Researcher: The site on the sulfur carrier protein ThiS mixes glutamates and arginines with hydrophobic side chains. How does an antibody Fv satisfy those charges while covering the nonpolar surface between them?

The target sequence is MSIQANSTQATSTQTGSTQIRLNGDPHTLTAGHTVADLVEQLGLSGRRIAVEINEEIVPRSQHADTRLVDGDHVEVVHAIGGG

The starting Fv is VH: QVQLQQSGAELVKPGASVKLSCTPSGFSITDAHIQWVKQRPEQGLEWIGRINPSYGIIKYDPKFQGKATITADTSSNTAYLQLSSLTSEDTAVYYCASGEYVHLRNYAMRYWGQGTTVTVSS VL: DIEMTQSPSSLGVSVGEKVTMSCKSSQNLFLSDINLNFLAWYQQKPGQSPKLLIYWASFRDSGVPDRFTGTGSGTDFTLTISSVKAEDLAVYYCQQYLTTPYTFGAGTKLELK

Backbone model:
């Protein structure tokens, strides 16, 4: 009995990344990254920040469950000082 | 000095459409959000929507979906509000408003245009 | 949608009196992530465009006199005028700007006796 081992699937290094805008600037993430991953990458875990995706607030309780996708406009808003 | 200059008064018939303009001076619309507010005679304020011209992101109050179309032309530094299928309920003053660029996403409306009166009459 | 309820709908006062007016939201406007309340107060004098008075519930906009004070958090907010002047004749609106659609209260009309 011949068994066809199909362990190779189309995995693209190009599709392994996500392109967003972060505070107006181009930013590249690993595909599948969440808001929580982005916040950690920026060194802002535990800081007083708010995150918006496409001009809607993503509360901290949702950061781990919110994935970023190509074309997202992400704003990280720092507490206090207005502006 | 920041000002928002709005287009002149409109007297229109039911069923027509009208396109109102809002041109800031003192800043580029790509640096801000332009918001639109309706005020019927002797009534309060109703938020219609806003546009971020830099990102092309537009938000509407669902009550104005299909009635209002918000656009911007960055080359002329002008935002527009188009109102379609006009009825007497659309008779109002229409304001545009904006803040300056906002690092904390402060959407409070610091600058207001003078308002454009739209009168829909049969 | 977040409903904004203002009270009273109107009130009459004398020059020099302290005035308070209430704004209540149907949902919490406090975002603990950055410790801000997404509430603004506007003044509209007869025949004029609205003017921003207060943002983030308690921050006076540039040029707004010290007699105007915004207080409150969460769902209950108050605008206070410590000593009313004749030029304060206006309708005062609160507005939430936490989530779209942004919504205004119906206004409190301040009338001088």
């Amino acid at each position: 009995m011949s068994i066809q081992a199909n362990s190779t699937q189309a995995t693209s290094t190009q599709t392994g990344s996500t392109q967003i805008r972060l505070n107006g600037d181009p930013h590249t993430l690993t595909a599948g990254h969440t808001v929580a991953d982005l916040v950690e990458q920026l060194g802002l875990s535990g800081r007083r920040i708010a995150v918006e995706i496409n001009e809607e607030i993503v509360p901290r309780s949702q950061h781990a469950d919110t994935r970023l996708v190509d074309g997202d406009h992400v704003e990280v808003v720092h507490a206090i000082g207005g502006g | 000095q920041v000002q928002l200059q709005q287009s002149g008064a409109e007297l229109v018939k039911p069923g027509a459409s009208v396109k109102l303009s809002c041109t800031p001076s003192g800043f580029s619309i790509t640096d801000a959000h332009i918001q639109w507010v309706k005020q019927r005679p002797e009534q309060g304020l109703e938020w219609i929507g806003r546009i971020n011209p830099s990102y092309g992101i537009i938000k509407y109050d669902p009550k104005f979906q299909g009635k209002a179309t918000i656009t911007a032309d960055t080359s002329s530094n002008t935002a527009y509000l188009q109102l379609s299928s006009l009825t007497s309920e659309d008779t109002a003053v229409y304001y545009c408003a904006s803040g300056e660029y906002v690092h904390l996403r402060n959407y409070a409306m610091r600058y207001w245009g003078q308002g454009t009166t739209v009168t829909v009459s049969s | 949608d977040i409903e904004m309820t203002q009270s009273p709908s109107s009130l009459g006062v004398s020059v020099g009196e302290k005035v308070t007016m209430s704004c209540k939201s149907s949902q919490n406007l406090f975002l603990s992530d950055i410790n801000l309340n997404f509430l603004a107060w506007y003044q509209q004098k007869p025949g004029q465009s609205p003017k921003l008075l207060i943002y983030w519930a308690s921050f006076r906009d540039s040029g707004v006199p010290d007699r105007f004070t915004g207080t409150g958090s969460g769902t209950d907010f108050t605008l206070t005028i410590s000593s009313v002047k004749a030029e304060d004749l206006a309708v005062y609106y609160c507005q939430q700007y936490l989530t779209t659609p942004y919504t205004f209260g119906a206004g409190t009309k301040l009338e001088l006796k």

Modeller: None of these binders has been made or assayed; all structures and binding effects are predictions. Numbering is sequential along each chain, rather than by an antibody scheme. Each trial is compared with the parent sequence, the best design so far.

Researcher: Is heavy-chain Arg50Tyr/Lys59Asn with light-chain Leu31Trp bad news for binding?

Modeller: Yes, predicted binding suffers badly, and no reliable pose emerges. In CDR-H2, heavy-chain Arg50 and Lys59 form salt bridges with target Glu55 and Glu56, which neutral replacements cannot do. Light-chain Leu31, in CDR-L1, rests on target Ile57. Any of these edits could be responsible.

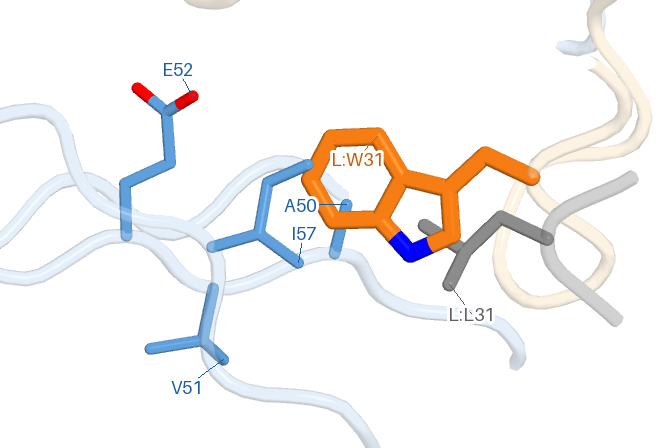
Light-chain Leu31Trp near target Ala50 and Ile57, with the old side chain gray, the new one orange and target residues blue. The close-ups each come from a single predicted structure, whose polar contacts are dashed; a bond that most other predictions lack is treated as absent in the text.

Researcher: Does heavy-chain Tyr55Phe with light-chain Phe38Pro undermine the parent sequence?

Modeller: Yes, severely in the prediction, leaving the pose uncertain. Phenylalanine lacks the hydroxyl that lets this CDR-H2 tyrosine hydrogen-bond to target Glu75 and the Gly24 backbone. Proline removes a ring from against target Ile57 and may distort CDR-L1.

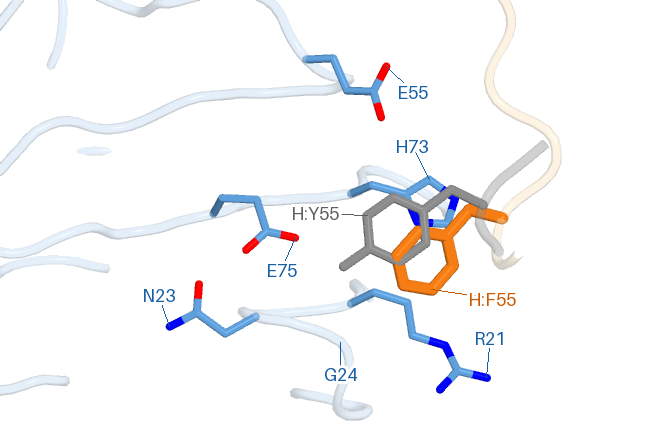
Heavy-chain Tyr55Phe near target Gly24, His73 and Glu75.

Researcher: Claim: heavy-chain Arg50Met with light-chain Asp33Arg binds about as well as the parent sequence. True or false?

Modeller: False; predicted binding is far worse, with no dependable pose. Methionine cannot pair with target Glu55. Light-chain Asp33, in CDR-L1, hydrogen-bonds to the backbones of target Ile49 and Arg60, and arginine there might repel the latter.

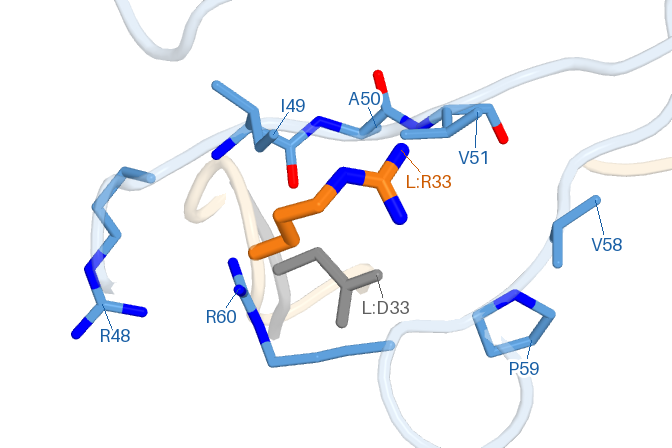
Light-chain Asp33Arg, laid onto the earlier pose, near target Ile49 and Arg60.

Researcher: Is light-chain Asp33Ser alone bad news?

Modeller: Yes, predicted binding drops steeply and the pose is again unresolved. Serine could still make the backbone-to-backbone bond with target Ile49, so I infer that the aspartate's side chain matters, through its reach or its charge beside target Arg60.

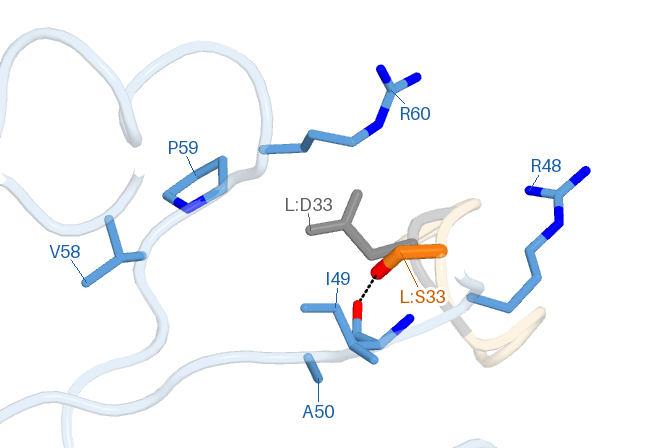
Light-chain Asp33Ser near target Arg48, Ile49 and Arg60.

Researcher: Does heavy-chain Tyr107Phe with light-chain Leu31Arg/Asn35Phe undermine the interface?

Modeller: Yes, predicted binding is much weaker, without a trustworthy pose. The phenylalanines cannot keep the hydrogen bonds from CDR-H3 to target Glu52 and from CDR-L1 to target Arg48, while arginine brings charge beside nonpolar target Ile57. Their effects are inseparable here.

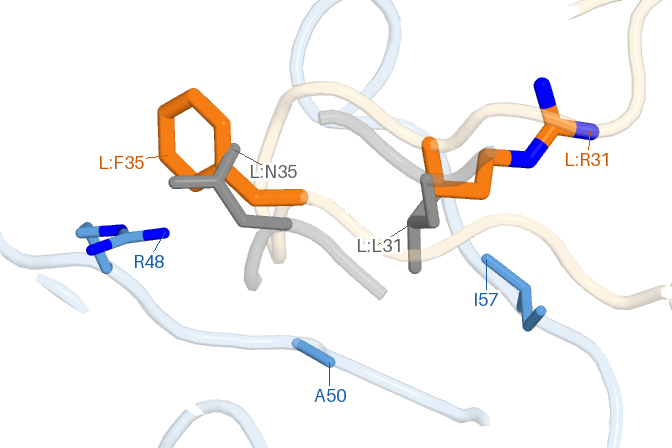
Light-chain Leu31Arg/Asn35Phe near target Arg48, Ala50 and Ile57.

Researcher: Claim: light-chain Ile34Leu/Phe38Leu matches the parent sequence. True?

Modeller: False; it is predicted to bind worse. In CDR-L1, Leu34 keeps the isoleucine's contacts with target Ile49, Ala50 and Ala79 and adds Val77. But light-chain Leu38 loses target Ile57, perhaps because it has less reach than the ring.

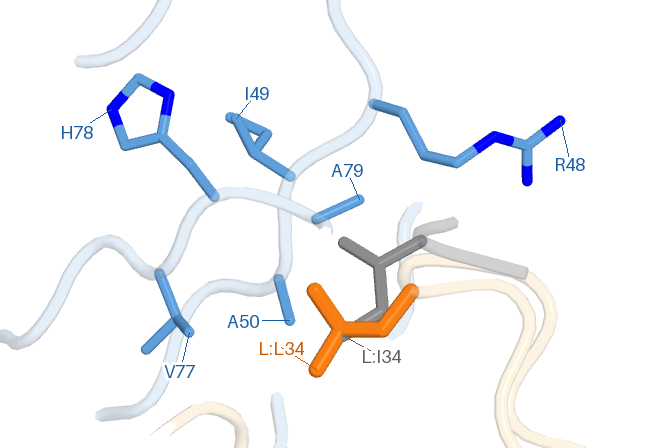
Light-chain Ile34Leu near target Ile49, Ala50, Val77 and Ala79.

Researcher: Is heavy-chain Arg105Asn with light-chain Leu31Val/Ile34Met bad news?

Modeller: Yes, modelled binding suffers. In CDR-H3, asparagine gives up the salt bridge to target Glu52 and the packing against Val77. Light-chain Val31 still meets target Ile57, but Met34 retains only target Ala50, and light-chain Asp33 loses its backbone bond to target Ile49.

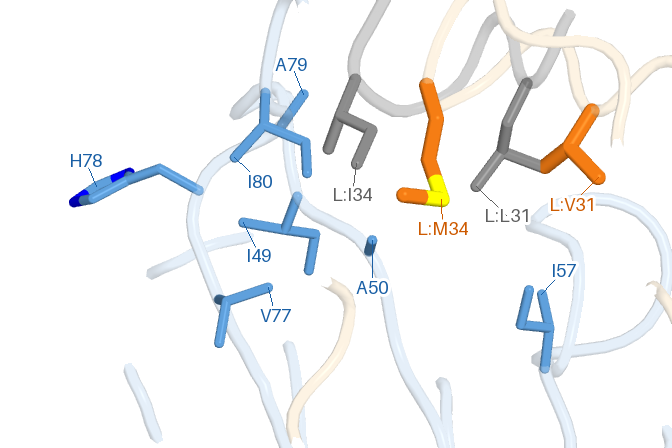
Light-chain Ile34Met/Leu31Val near target Ile49, Ala50 and Ile57.

Researcher: Does heavy-chain Arg105Trp with light-chain Leu31Ile undermine binding?

Modeller: Yes, the prediction is worse. Tryptophan trades the salt bridge for broad contact with target Ala50, Glu52, Ile57 and Val77. Yet light-chain Ile31 only grazes target Ile57, and the backbone bond to target Ile49 disappears. The large ring may be displacing CDR-L1.

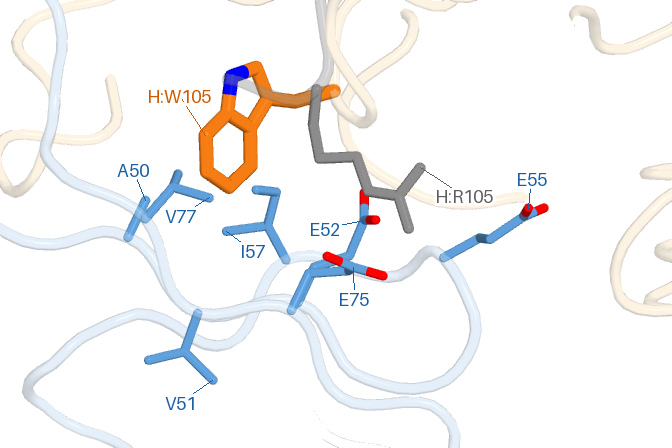
Heavy-chain Arg105Trp near target Ala50, Glu52, Ile57 and Val77.

Researcher: Claim: heavy-chain Leu104Lys and the parent sequence bind about equally. True?

Modeller: True, as predicted. This CDR-H3 leucine only brushes the target around Val77 to Ile80, and lysine finds no lasting partner, so little seems lost or gained. The parent sequence stays.

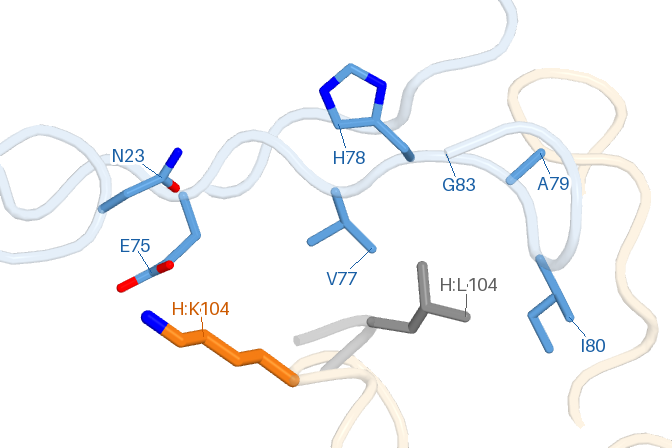
Heavy-chain Leu104Lys near target Glu75, Val77 and Ile80.

Researcher: Is heavy-chain Arg50Lys/Ile57Tyr with light-chain Asp33Lys bad news?

Modeller: Yes, predicted binding falls sharply, with no settled pose. Heavy-chain Lys50 keeps the charge but lacks arginine's hydrogen-bonding geometry. Tyrosine adds bulk where the CDR-H2 isoleucine lies against target Asn54, Glu55 and His73. Losing light-chain Asp33 might suffice by itself.

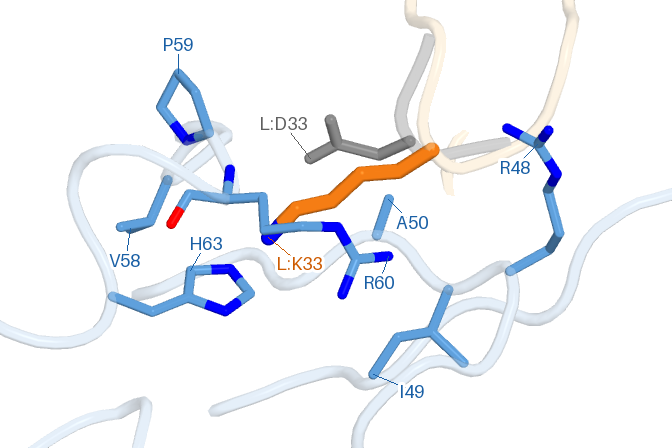
Light-chain Asp33Lys, laid onto the earlier pose, near target Ile49 and Arg60.

Researcher: Does heavy-chain His103Asn/Arg105Ile undermine the parent sequence?

Modeller: No, it improves predicted binding and becomes the parent sequence. Heavy-chain Asn103, like the histidine, merely skims target Val77. Heavy-chain Ile105 gives up the salt bridge but still lies against target Glu52 and Val77, and heavy-chain Tyr107 now packs against that glutamate too. A compact hydrophobe may suit this strand surface, though neither edit is isolated.

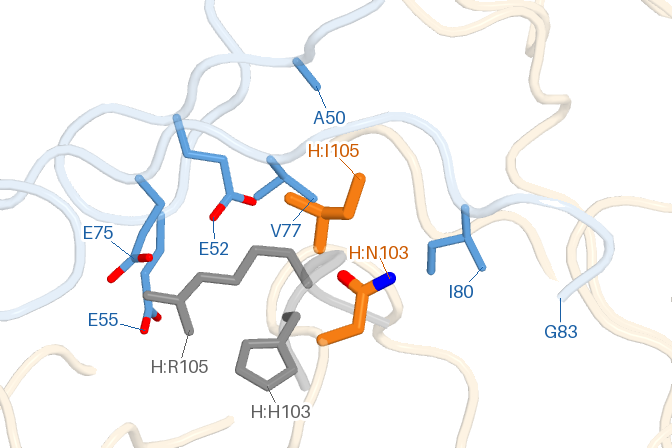
Heavy-chain Arg105Ile/His103Asn near target Ala50, Glu52 and Val77.

Researcher: Claim: adding heavy-chain Leu104Pro leaves binding about equal. True?

Modeller: False; predicted binding improves, and the edit is carried forward. Where leucine has no stable contact, proline sits against target Glu75 and Val77. Light-chain Asn35 also hydrogen-bonds to target Arg48. Proline's rigid ring may hold CDR-H3 in a shape that fits.

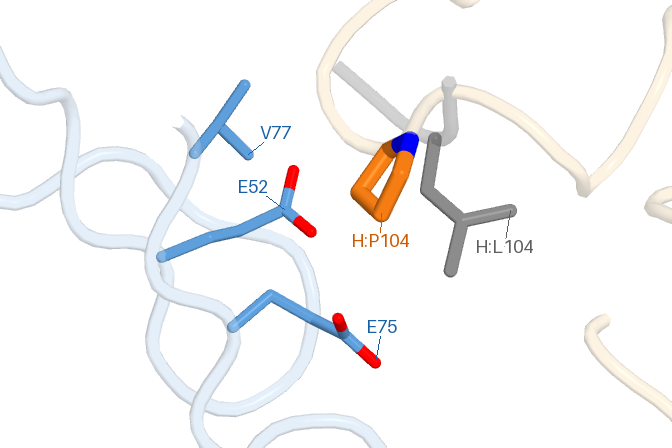
Heavy-chain Leu104Pro near target Glu52, Glu75 and Val77.

Researcher: Is heavy-chain Tyr101Leu with light-chain Ile34Trp bad news?

Modeller: Yes, predicted binding suffers greatly. Heavy-chain position 101, in CDR-H3, has no steady target contact either way. Tryptophan adds target Ile49 and Ile80 to the isoleucine's contacts, but its light-chain neighbours Asp33 and Asn35 lose hydrogen bonds to target Ile49 and Arg48. Its bulk may pry the loop away.

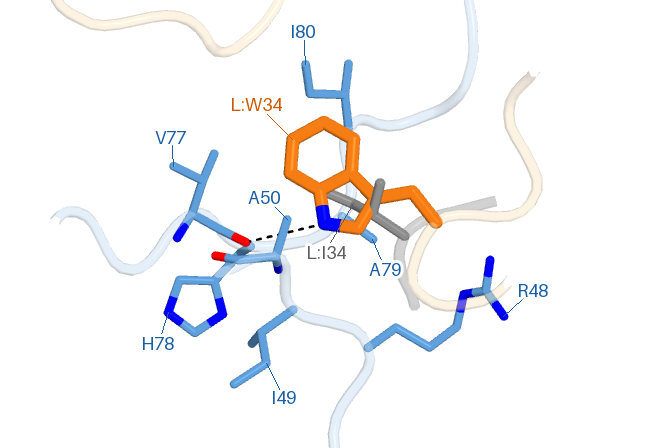
Light-chain Ile34Trp near target Arg48, Ile49 and Ile80.

Researcher: Does light-chain Ile34Val undermine binding?

Modeller: No, it keeps pace in the prediction, and isoleucine stays. Valine keeps target Ala50 and Ala79, exchanging Val77 and His78 for Ile49. A small, beta-branched side chain appears sufficient.

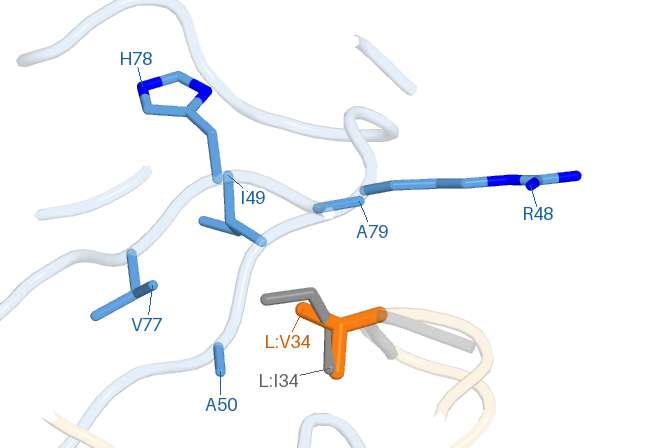
Light-chain Ile34Val near target Ile49, Ala50 and Ala79.

Researcher: Claim: heavy-chain Pro104Phe/Ile105Phe with light-chain Thr99Gln binds as well as the parent sequence. True?

Modeller: False; predicted binding is worse. Heavy-chain Phe104 loses target Glu75. Heavy-chain Phe105 spreads onto target Ala50 and Val51, while light-chain Ile34 loses target Val77, which suggests crowding. The CDR-L3 glutamine only grazes target Glu56.

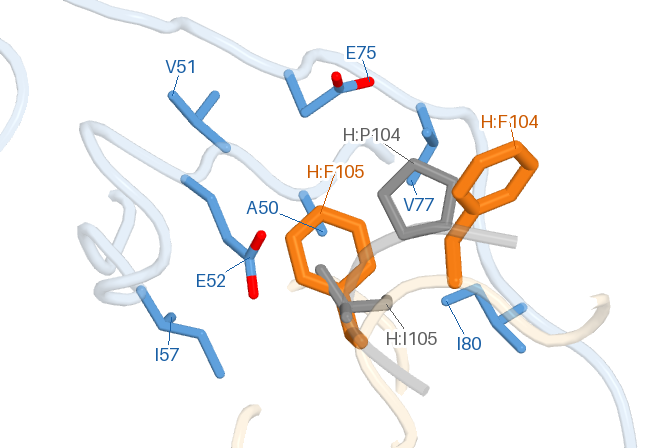
Heavy-chain Ile105Phe/Pro104Phe near target Ala50, Glu75 and Val77.

Researcher: Is heavy-chain Tyr55Lys with light-chain Thr100Ile/Tyr102Leu bad news?

Modeller: No, good news: predicted binding rises, and this becomes the parent sequence. Lysine stays against target His73 and replaces the hydrogen bond to Glu75 with a salt bridge. In CDR-L3, Ile100 loses a hydrogen bond to target Glu56 but keeps the packing, and position 102 still has no steady contact. The charge pair is a plausible cause, but the edits come together.

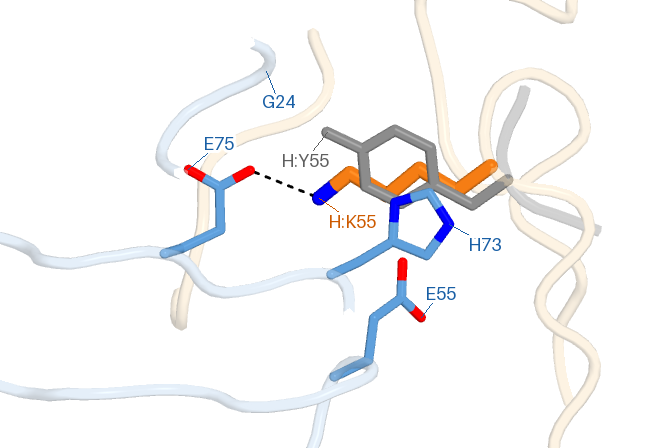
Heavy-chain Tyr55Lys near target His73 and Glu75.

Researcher: Does heavy-chain Lys55Ser/Tyr107Trp with light-chain Asp33Lys undermine that?

Modeller: Yes, predicted binding is far worse and the pose unreliable. Serine forfeits the salt bridge to target Glu75, tryptophan lacks the hydroxyl that meets target Glu52, and lysine reverses the charge beside target Arg60.

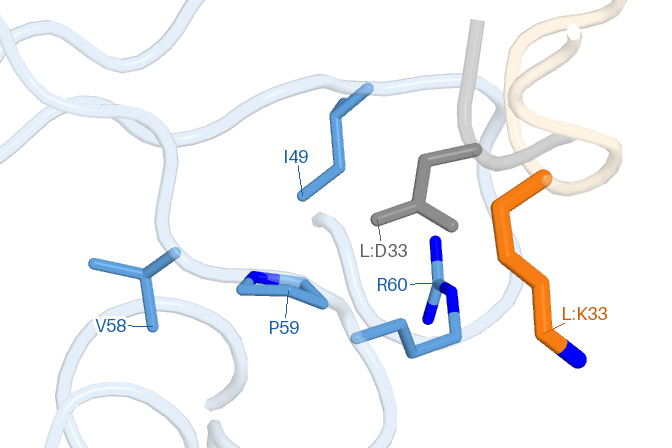
Light-chain Asp33Lys near target Ile49, Pro59 and Arg60.

Researcher: Which design is best overall?

Modeller: The one carrying heavy-chain Tyr55Lys/His103Asn/Leu104Pro/Arg105Ile and light-chain Thr100Ile/Tyr102Leu. It is predicted to bind far better than the start, with a confidently modelled interface.

Its sequence is VH: QVQLQQSGAELVKPGASVKLSCTPSGFSITDAHIQWVKQRPEQGLEWIGRINPSKGIIKYDPKFQGKATITADTSSNTAYLQLSSLTSEDTAVYYCASGEYVNPINYAMRYWGQGTTVTVSS VL: DIEMTQSPSSLGVSVGEKVTMSCKSSQNLFLSDINLNFLAWYQQKPGQSPKLLIYWASFRDSGVPDRFTGTGSGTDFTLTISSVKAEDLAVYYCQQYLTIPLTFGAGTKLELK

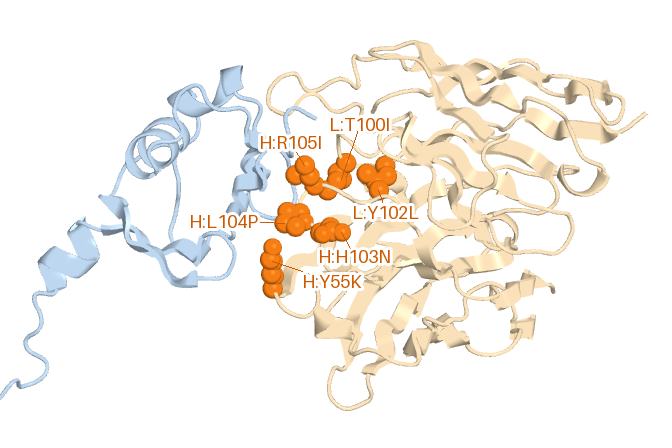
The whole final complex, target pale blue and binder pale orange, with side chains that differ from the start as orange spheres.

Researcher: What does this target want from a binder?

Modeller: The predictions favor positive side chains at heavy-chain 50, 59 and 55, facing target Glu55, Glu56 and Glu75. Heavy-chain His33 and Asn52 add hydrogen bonds to target Glu55, as heavy-chain Tyr107 does to target Glu52.

On the strand surface around target Ala50 and Val77, they favor compact nonpolar residues: heavy-chain Pro104 and Ile105, and isoleucine or valine at light-chain 34. Light-chain Leu31 and Phe38 cover target Ile57.

Above all, they favor keeping light-chain Asp33, since every variant replacing it loses a reliable pose. They also argue against large aromatics at light-chain 34 or heavy-chain 105: variants carrying them touch more of the target there, yet are predicted to bind worse.